The target was the bromodomain of human Bromodomain and WD repeat-containing protein 1.

Target sequence: YVESNWKKQCKELVNLIFQCEDSEPFRQPVDLVEYPDYRDIIDTPMDFGTVRETLDAGNYDSPLEFCKDIRLIFSNAKAYTPNKRSKIYSMTLRLSALFEEKMKKI

Starting antibody Fv, with heavy (HC) and light (LC) chains each numbered sequentially: VH: QITLKESGPTLVKPTQTLTLTCTVSGFSLTDYNVHWIRQPPGKALEWLGVISKKDVKSYNAAFMSRLTITKDNSKNQVVLTMNNMDPVDTATYYCARAEGSSQRLGYWGQGTLVTVSS VL: DIQMTQSPSSLSASVGDRVTITCKASQDIKNSLAWYQQKPGKAPKLLIYDASKRFTGVPDRFSGSGYGTDFTFTISSLQPEDIATYFCQQYYDINFTFGQGTKLEIK

Here is the predicted structure of the unmutated complex.
Amino acid sequence: YVESNWKKQCKELVNLIFQCEDSEPFRQPVDLVEYPDYRDIIDTPMDFGTVRETLDAGNYDSPLEFCKDIRLIFSNAKAYTPNKRSKIYSMTLRLSALFEEKMKKI
Amino acid sequence: QITLKESGPTLVKPTQTLTLTCTVSGFSLTDYNVHWIRQPPGKALEWLGVISKKDVKSYNAAFMSRLTITKDNSKNQVVLTMNNMDPVDTATYYCARAEGSSQRLGYWGQGTLVTVSS
Amino acid sequence: DIQMTQSPSSLSASVGDRVTITCKASQDIKNSLAWYQQKPGKAPKLLIYDASKRFTGVPDRFSGSGYGTDFTFTISSLQPEDIATYFCQQYYDINFTFGQGTKLEIK
């Protein structure tokens, strides 16, 4: 039995992301009680907590599926908060840059 | 260990006000949303309302005129108040914790049957 | 309100059988669907969320699939302890709704 190395690397990357202050708004699903118009704009919610849970359960079949979910977090953030001067938007850009840099090595 | 427990009267007369308390343990009410749900005997579950970790409230439109949810974070208590009870309100009442900001209900109380009759 | 229509209303099967229950939403709910097990006199237990993901501690014989309006819950090999009522829940909007349930009995 040989465990796939990409799952370990993706889990380490998610742990790194959780240590970044920029990830704080994205660590759990957007709360529909607090943001009632969210589903009017966002078709498929995603967050880093859900990604980590999916990794831990062994429910990603490839690193491409993992990347698709991570990139969805960023595109949802930009779609819901399109003001490029907002704190959320800038946090999204910085975190996306970090993610793409680290993901090259996987 | 995550637990929720409903407490309050099991028999209420028509027109009276029901007050139920959900006492929680193993998590903070500042971190999780708590919902109230009921199940009339032999019928489907009905969502009543929610109080969020940030004290935002939302109620099912069918009940909102007579329903209030409050909480005391320091006492680990969420309180449901429902006015003007009627025999059709006879049900088992549950409190449940939403998992994160998602509205899937991972942990439920045991429930308490409230009977409304003369 | 989003209506959840569940079928069948009751089902009888033997130990070891594959059991399938369906749930249909009155509008597109994407993958915002959960499945619960409720034994008599007990609170519901979450089994499946986001249409296909198993909740913590749930045996792998329980699975779910679907997207949009049509959803399926499956028990791959029925066990004696699986006697319960099973129901779906949508959480696509804040006003949650539940299916009326499928009562599962063992022959």

All structures and binding outcomes described here were predicted by computation, and none was measured.

## Round 1

HC S52R, HC S101Y, LC Y92Q and LC I94L were introduced together. HC S52 and LC I94 had rested against target V33, and LC Y92 against target R39. HC S101 had hydrogen-bonded to target Q28 and the P29 backbone while also contacting D31.

Predicted affinity fell sharply, and the starting design remained the parent sequence. The complex could not be modelled reliably, so the new contacts were unknown. Replacing small interface serines with bulky residues may have caused crowding.

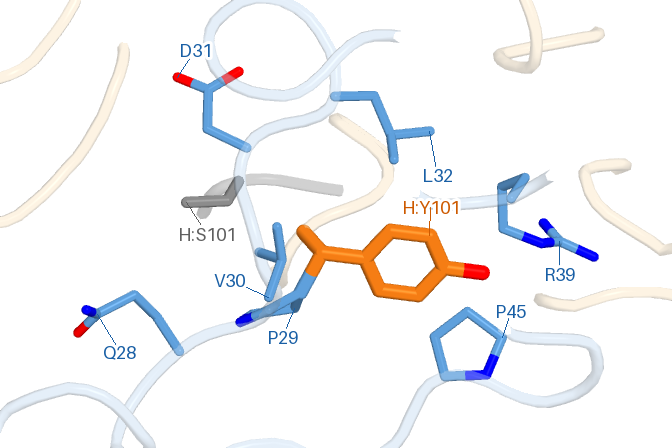
HC S101Y with target Q28, P29 and D31, showing the old side chain in gray, the new one in orange and target residues in blue. Here and below, any dashes link polar atoms that lie close in one sampled model; a bond that most other predictions lack is treated as absent in the text.

## Round 2

This round combined HC K54R, HC S102A, LC K30Y and LC I94E. The original residues had contacted target E34, P29 (only lightly), D43 and V33, respectively.

The set was predicted to diminish binding greatly and was discarded. No dependable binding mode emerged. A carboxylate beside the nonpolar target V33 was one plausible liability, though its effect was not isolated.

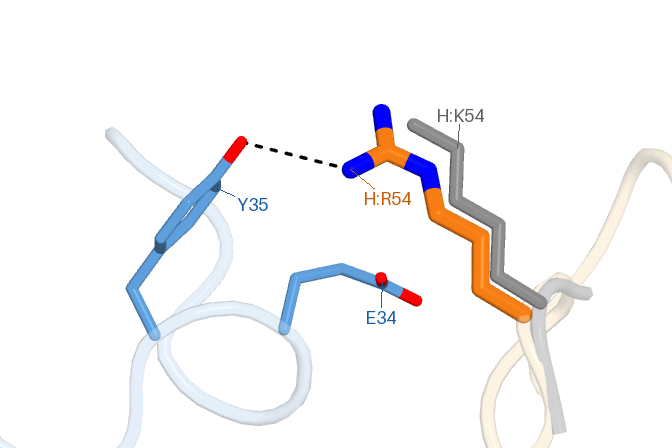
HC K54R with target E34 and Y35, with the parent superimposed on the new pose.

## Round 3

The mutations were HC S58Q, HC G100L, HC R104Y and LC S32D. HC S58 had made no stable contact, and HC G100 had grazed target Q28. HC R104 had formed a salt bridge with target E53, and LC S32 a hydrogen bond with target R39.

Predicted affinity increased, and all four mutations entered the parent sequence. HC Q58 reached target V33, packing against it and hydrogen-bonding to its backbone, while LC D32 formed a salt bridge with target R39. HC L100 stayed marginal and HC Y104 had no lasting contact, but LC K53 now paired with target E53. Salt bridges also appeared between HC K53 and target D31 and between LC K30 and target D43. Better charge matching probably contributed, although no single mutation could be credited.

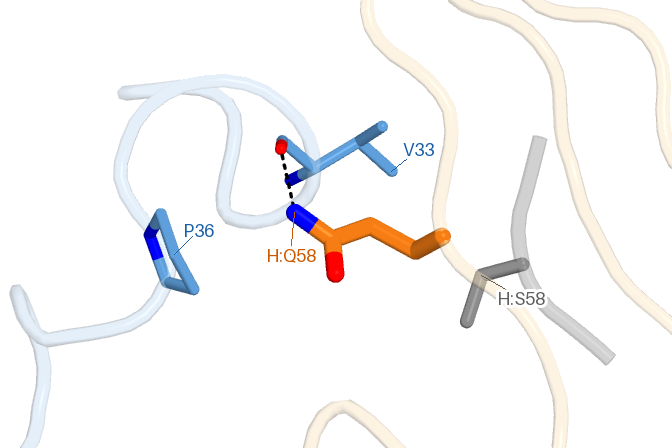
HC S58Q with target V33 and P36.

## Round 4

The single mutation HC K54N replaced a CDR-H2 lysine that had lain against target E34.

Predicted affinity rose slightly, and the mutation was carried forward. The asparagine kept the packing and added a hydrogen bond to target E34, suggesting that a short amide was well placed to meet this carboxylate. Elsewhere, HC Q58 gained contact with target P36 and HC Q103 with target V33, while LC I94 lost its V33 contact.

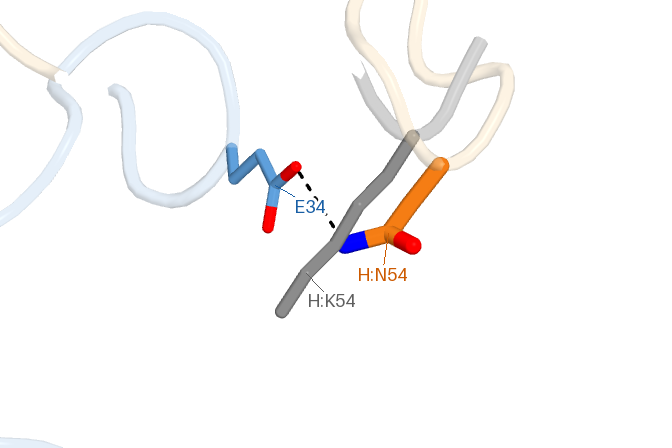
HC K54N with target E34.

## Round 5

HC N33D and HC S101H were tested with LC K53H and LC Y91W. HC N33 had hydrogen-bonded to target D31, and HC S101 had engaged target Q28, P29 and D31. LC K53 had been paired with target E53, while LC Y91 had only brushed target L32.

The combination was predicted to be very harmful, and the parent sequence was kept. The antibody's placement was too uncertain to assign contacts. On chemical grounds, HC D33 may have repelled target D31, and a mostly neutral histidine would have been a poor substitute for lysine opposite target E53.

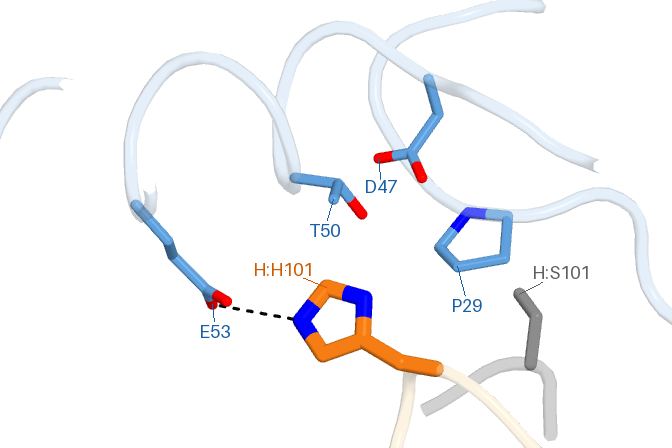
HC S101H with target P29, D47, T50 and E53, with the parent overlaid on the new pose.

## Round 6

Next came HC Q58R, LC K30S, LC L33V and LC N95S. HC Q58 had held the backbone of target V33 and packed against V33 and P36. LC K30 had only skimmed target R39 and D43 in this parent's model, and the other two residues had no persistent contacts.

Predicted affinity decreased slightly, so none was retained. HC R58 reproduced the glutamine's contacts, whereas LC S30 did not engage the target. The salt bridge from HC K53 to target D31 and the hydrogen bond from HC S101 to target Q28 disappeared, perhaps outweighing new packing on target P29 and V33.

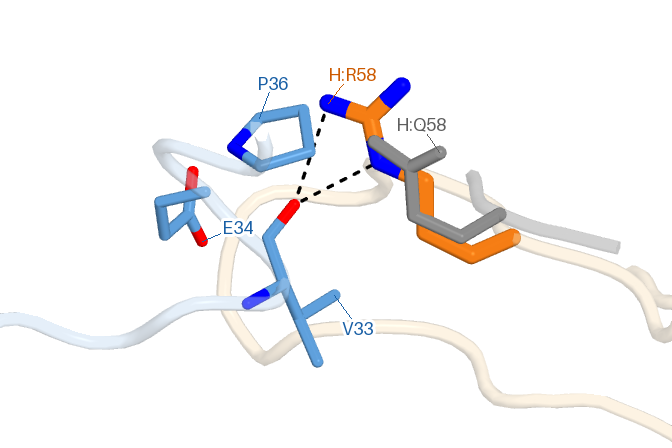
HC Q58R with target V33, E34 and P36.

## Round 7

Two reversions, HC N54K and LC D32S, were combined with HC Q58M and LC N95S. HC N54 had hydrogen-bonded to target E34, HC Q58 had done so to the target V33 backbone, and LC D32 had formed a salt bridge with target R39. LC N95 had no steady partner.

A large fall in predicted affinity left the parent sequence unchanged. The pose shifted, with HC M58 keeping only packing against target V33 and LC S32 making a hydrogen bond to target R39. HC K54 gained a salt bridge with target E34, but HC E99 approached the like-charged target E53. That repulsion and the loss of charge pairing at target R39 may both have been costly.

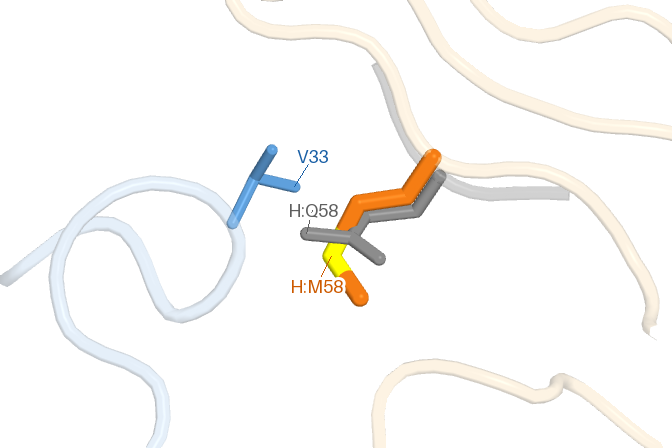
HC Q58M with target V33, with the parent superimposed on the new pose.

## Round 8

This variant carried HC A98Q, HC S102G, LC I94V and LC F96L. HC S102 had lightly touched target P29, and LC I94 had by now settled against target L32 and P36. Neither HC A98 nor LC F96 had consistently touched the target.

The mutations were predicted to boost binding slightly, and the variant became the parent sequence. LC V94 packed against target V33, HC Q98 grazed target D31 and V33, and HC G102 and LC L96 made no stable contacts. HC S101 exchanged its hydrogen bonds for packing against target P29. The smaller valine may have fitted better beside target V33, but the contacts did not clearly explain the gain.

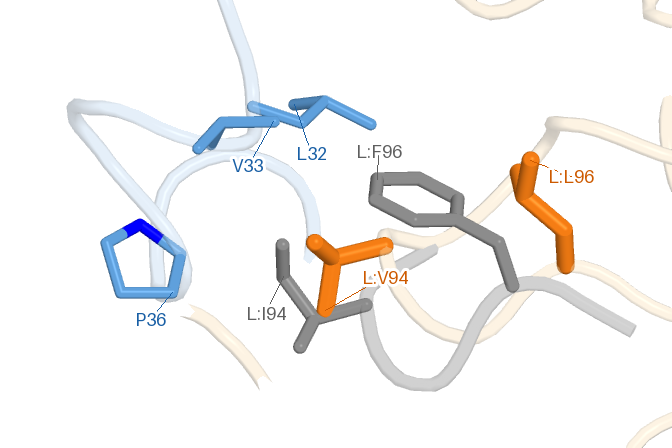
LC I94V and LC F96L with target L32, V33 and P36.

## Round 9

HC V50L, HC S52H and HC N54L in CDR-H2 were joined by LC Y92D. HC V50 and HC S52 had packed against target V33, HC S52 and HC N54 had hydrogen-bonded to target E34, and LC Y92 had both packed against and hydrogen-bonded to target R39.

Predicted affinity decreased steeply, and the set was dropped. The resulting pose was unreliable. Larger residues may have crowded target V33, and leucine could not have supplied the asparagine's side-chain hydrogen bond.

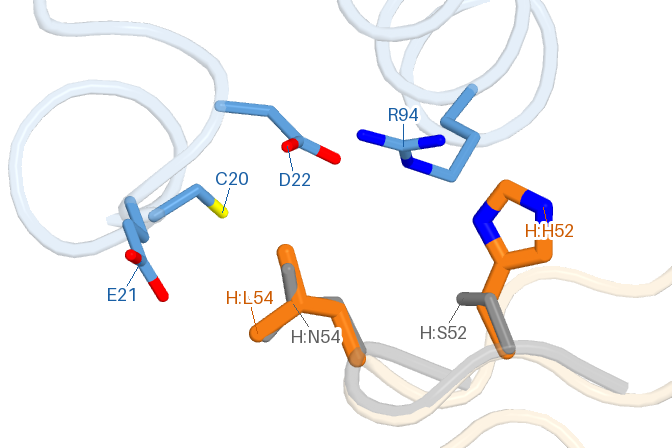
HC N54L and HC S52H with target C20, E21, D22 and R94, with the parent overlaid on the new pose.

## Round 10

HC S52H was tried with HC Q58W, LC K30D and LC D32W. Between them, the two HC residues had contacted target V33, E34 and P36. LC K30 and LC D32 had formed salt bridges with target D43 and R39, respectively.

These changes were predicted to be strongly harmful and were not kept. No trustworthy complex was obtained. Reversing one charge and removing the other probably broke both salt bridges, and the tryptophans may have been hard to accommodate.

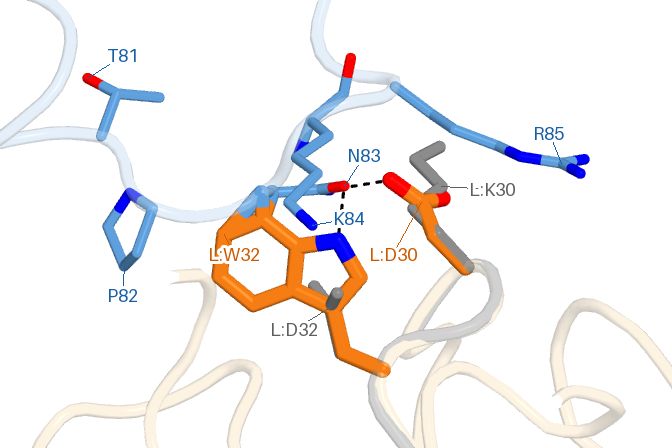
LC D32W and LC K30D with target T81 through R85, with the parent superimposed on the new pose.

## Round 11

Four side chains were shortened by HC Q58T, HC Q98A, HC L100S and HC S101G. HC Q58 had engaged target V33 and P36, and HC S101 had rested on target P29. HC Q98 had been in faint contact with target D31 and V33, as had HC L100 with target Q28 and P29.

The set was predicted to be harmless but offered no gain, so the parent sequence stood. HC T58 and HC A98 had no stable contacts, HC S100 and HC G101 only brushed target P29, and LC Y92 lost its hydrogen bond to target R39. New hydrogen bonds from the HC N54 backbone to target E34 and from HC Q103 to target D31 may have compensated. The HC Q58 contacts thus appeared dispensable in this background.

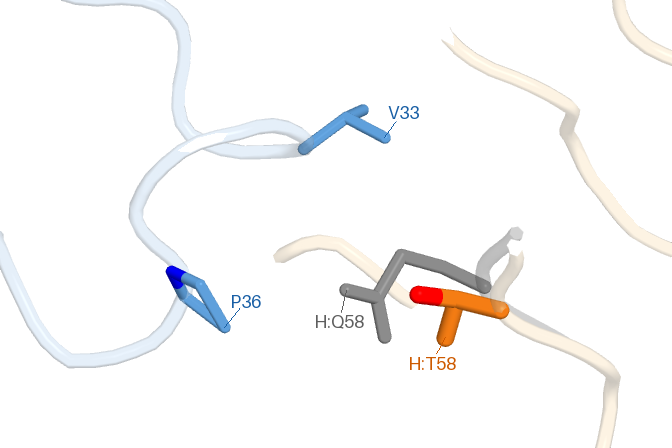
HC Q58T with target V33 and P36.

## Round 12

The mutations were HC S52Y, HC N54Y, HC S101D and LC K30N. HC S52 and HC N54 had both hydrogen-bonded to target E34, HC S101 had contacted target P29, and LC K30 had paired with target D43.

Predicted affinity fell far below that of the parent sequence, which was retained. New contacts could not be assigned with confidence. The tyrosines may have been too large for the space around target V33 and E34, and the aspartate added negative charge to a loop that had faced an acidic surface.

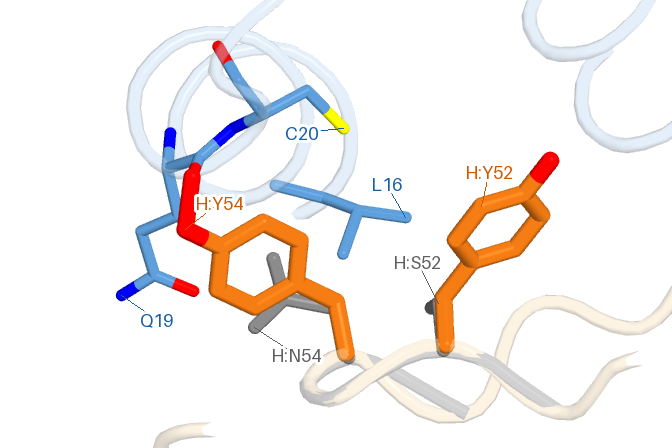
HC N54Y and HC S52Y with target L16, Q19 and C20, with the parent overlaid on the new pose.

## Round 13

HC V50T, HC S52I, HC K53H and HC S101I altered, in that order, packing against target V33, contacts with target V33 and E34, a salt bridge with target D31 and packing against target P29.

The variant was predicted to diminish binding severely and was set aside. It had no well-defined pose, and loss of the lysine's charge was one possible cause. Like every other variant that enlarged HC S52 or HC S101, it was also consistent with limited room at those positions, although neither was mutated alone.

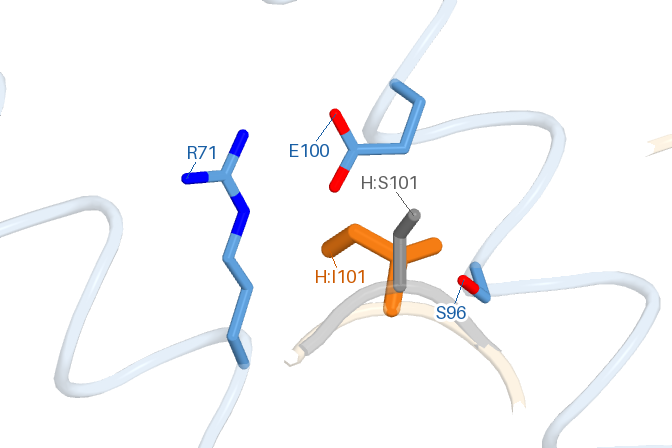
HC S101I with target R71, S96 and E100, with the parent superimposed on the new pose.

## Round 14

HC L100S was tested by itself. This CDR-H3 leucine had made only glancing contact with target Q28 and P29.

Predicted affinity decreased, and the leucine was kept. The serine made no steady contact, and neighbouring HC S101 traded packing on target P29 for a hydrogen bond to its backbone and contact with target D31. Farther away, HC S52 lost its packing against target V33 and LC D32 its salt bridge with target R39. The leucine may have supported the loop's shape indirectly, in a way that depended on its neighbours, since the same mutation was tolerated within the round 11 set.

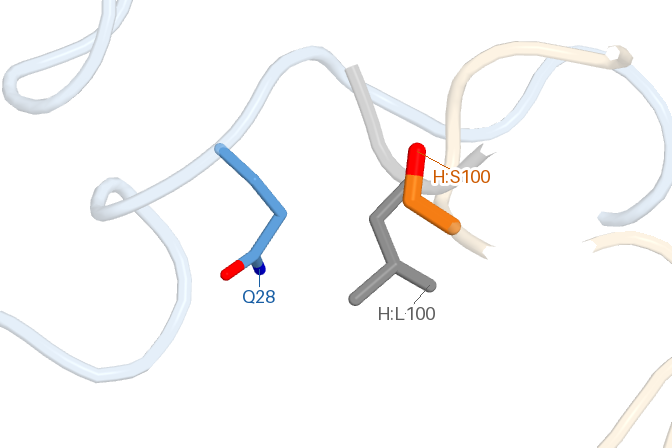
HC L100S with target Q28.

## Final design and target preferences

The best design was the round 8 variant, which carried HC K54N, S58Q, A98Q, G100L, S102G and R104Y together with LC S32D, I94V and F96L. Its predicted affinity was far higher than that of the starting design, and its interface was modelled with moderate confidence.

Final sequence: VH: QITLKESGPTLVKPTQTLTLTCTVSGFSLTDYNVHWIRQPPGKALEWLGVISKNDVKQYNAAFMSRLTITKDNSKNQVVLTMNNMDPVDTATYYCARQELSGQYLGYWGQGTLVTVSS VL: DIQMTQSPSSLSASVGDRVTITCKASQDIKNDLAWYQQKPGKAPKLLIYDASKRFTGVPDRFSGSGYGTDFTFTISSLQPEDIATYFCQQYYDVNLTFGQGTKLEIK

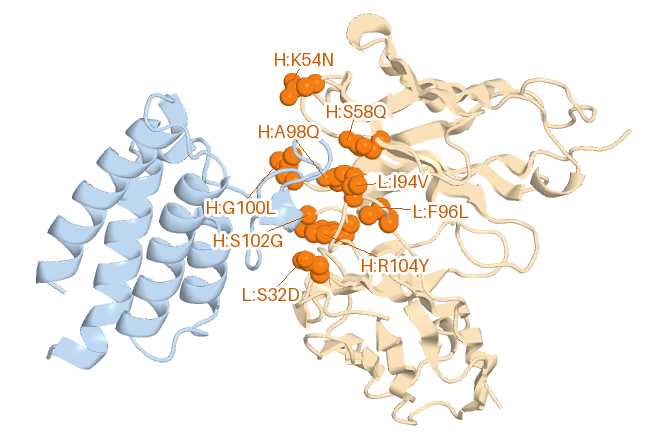
The final complex, with the target in pale blue, the binder in pale orange and side chains that differ from the start as orange spheres.

The predictions favored a binder that surrounded target V33 and E34 with compact side chains: valines at HC 50 and LC 94 for nonpolar packing, and HC S52 and HC N54 for hydrogen bonds to the glutamate. HC Q58 added a backbone hydrogen bond but was replaceable in one combination. In CDR-H3, a small residue suited HC 101 beside target P29, and leucine was preferred to serine at HC 100 in the final background.

Around this core, the predictions favored complementary polar groups. HC N33 and HC K53 met target D31, LC K30 met target D43, LC K53 met target E53, and LC D32 and LC Y92 met target R39. They disfavored variants that added bulk at HC 52, HC 54 or HC 101, removed these charge pairs, or placed acidic residues opposite target D31, V33 or D43. Most of these preferences were inferred from combined mutations, with only HC K54N and HC L100S tested in isolation.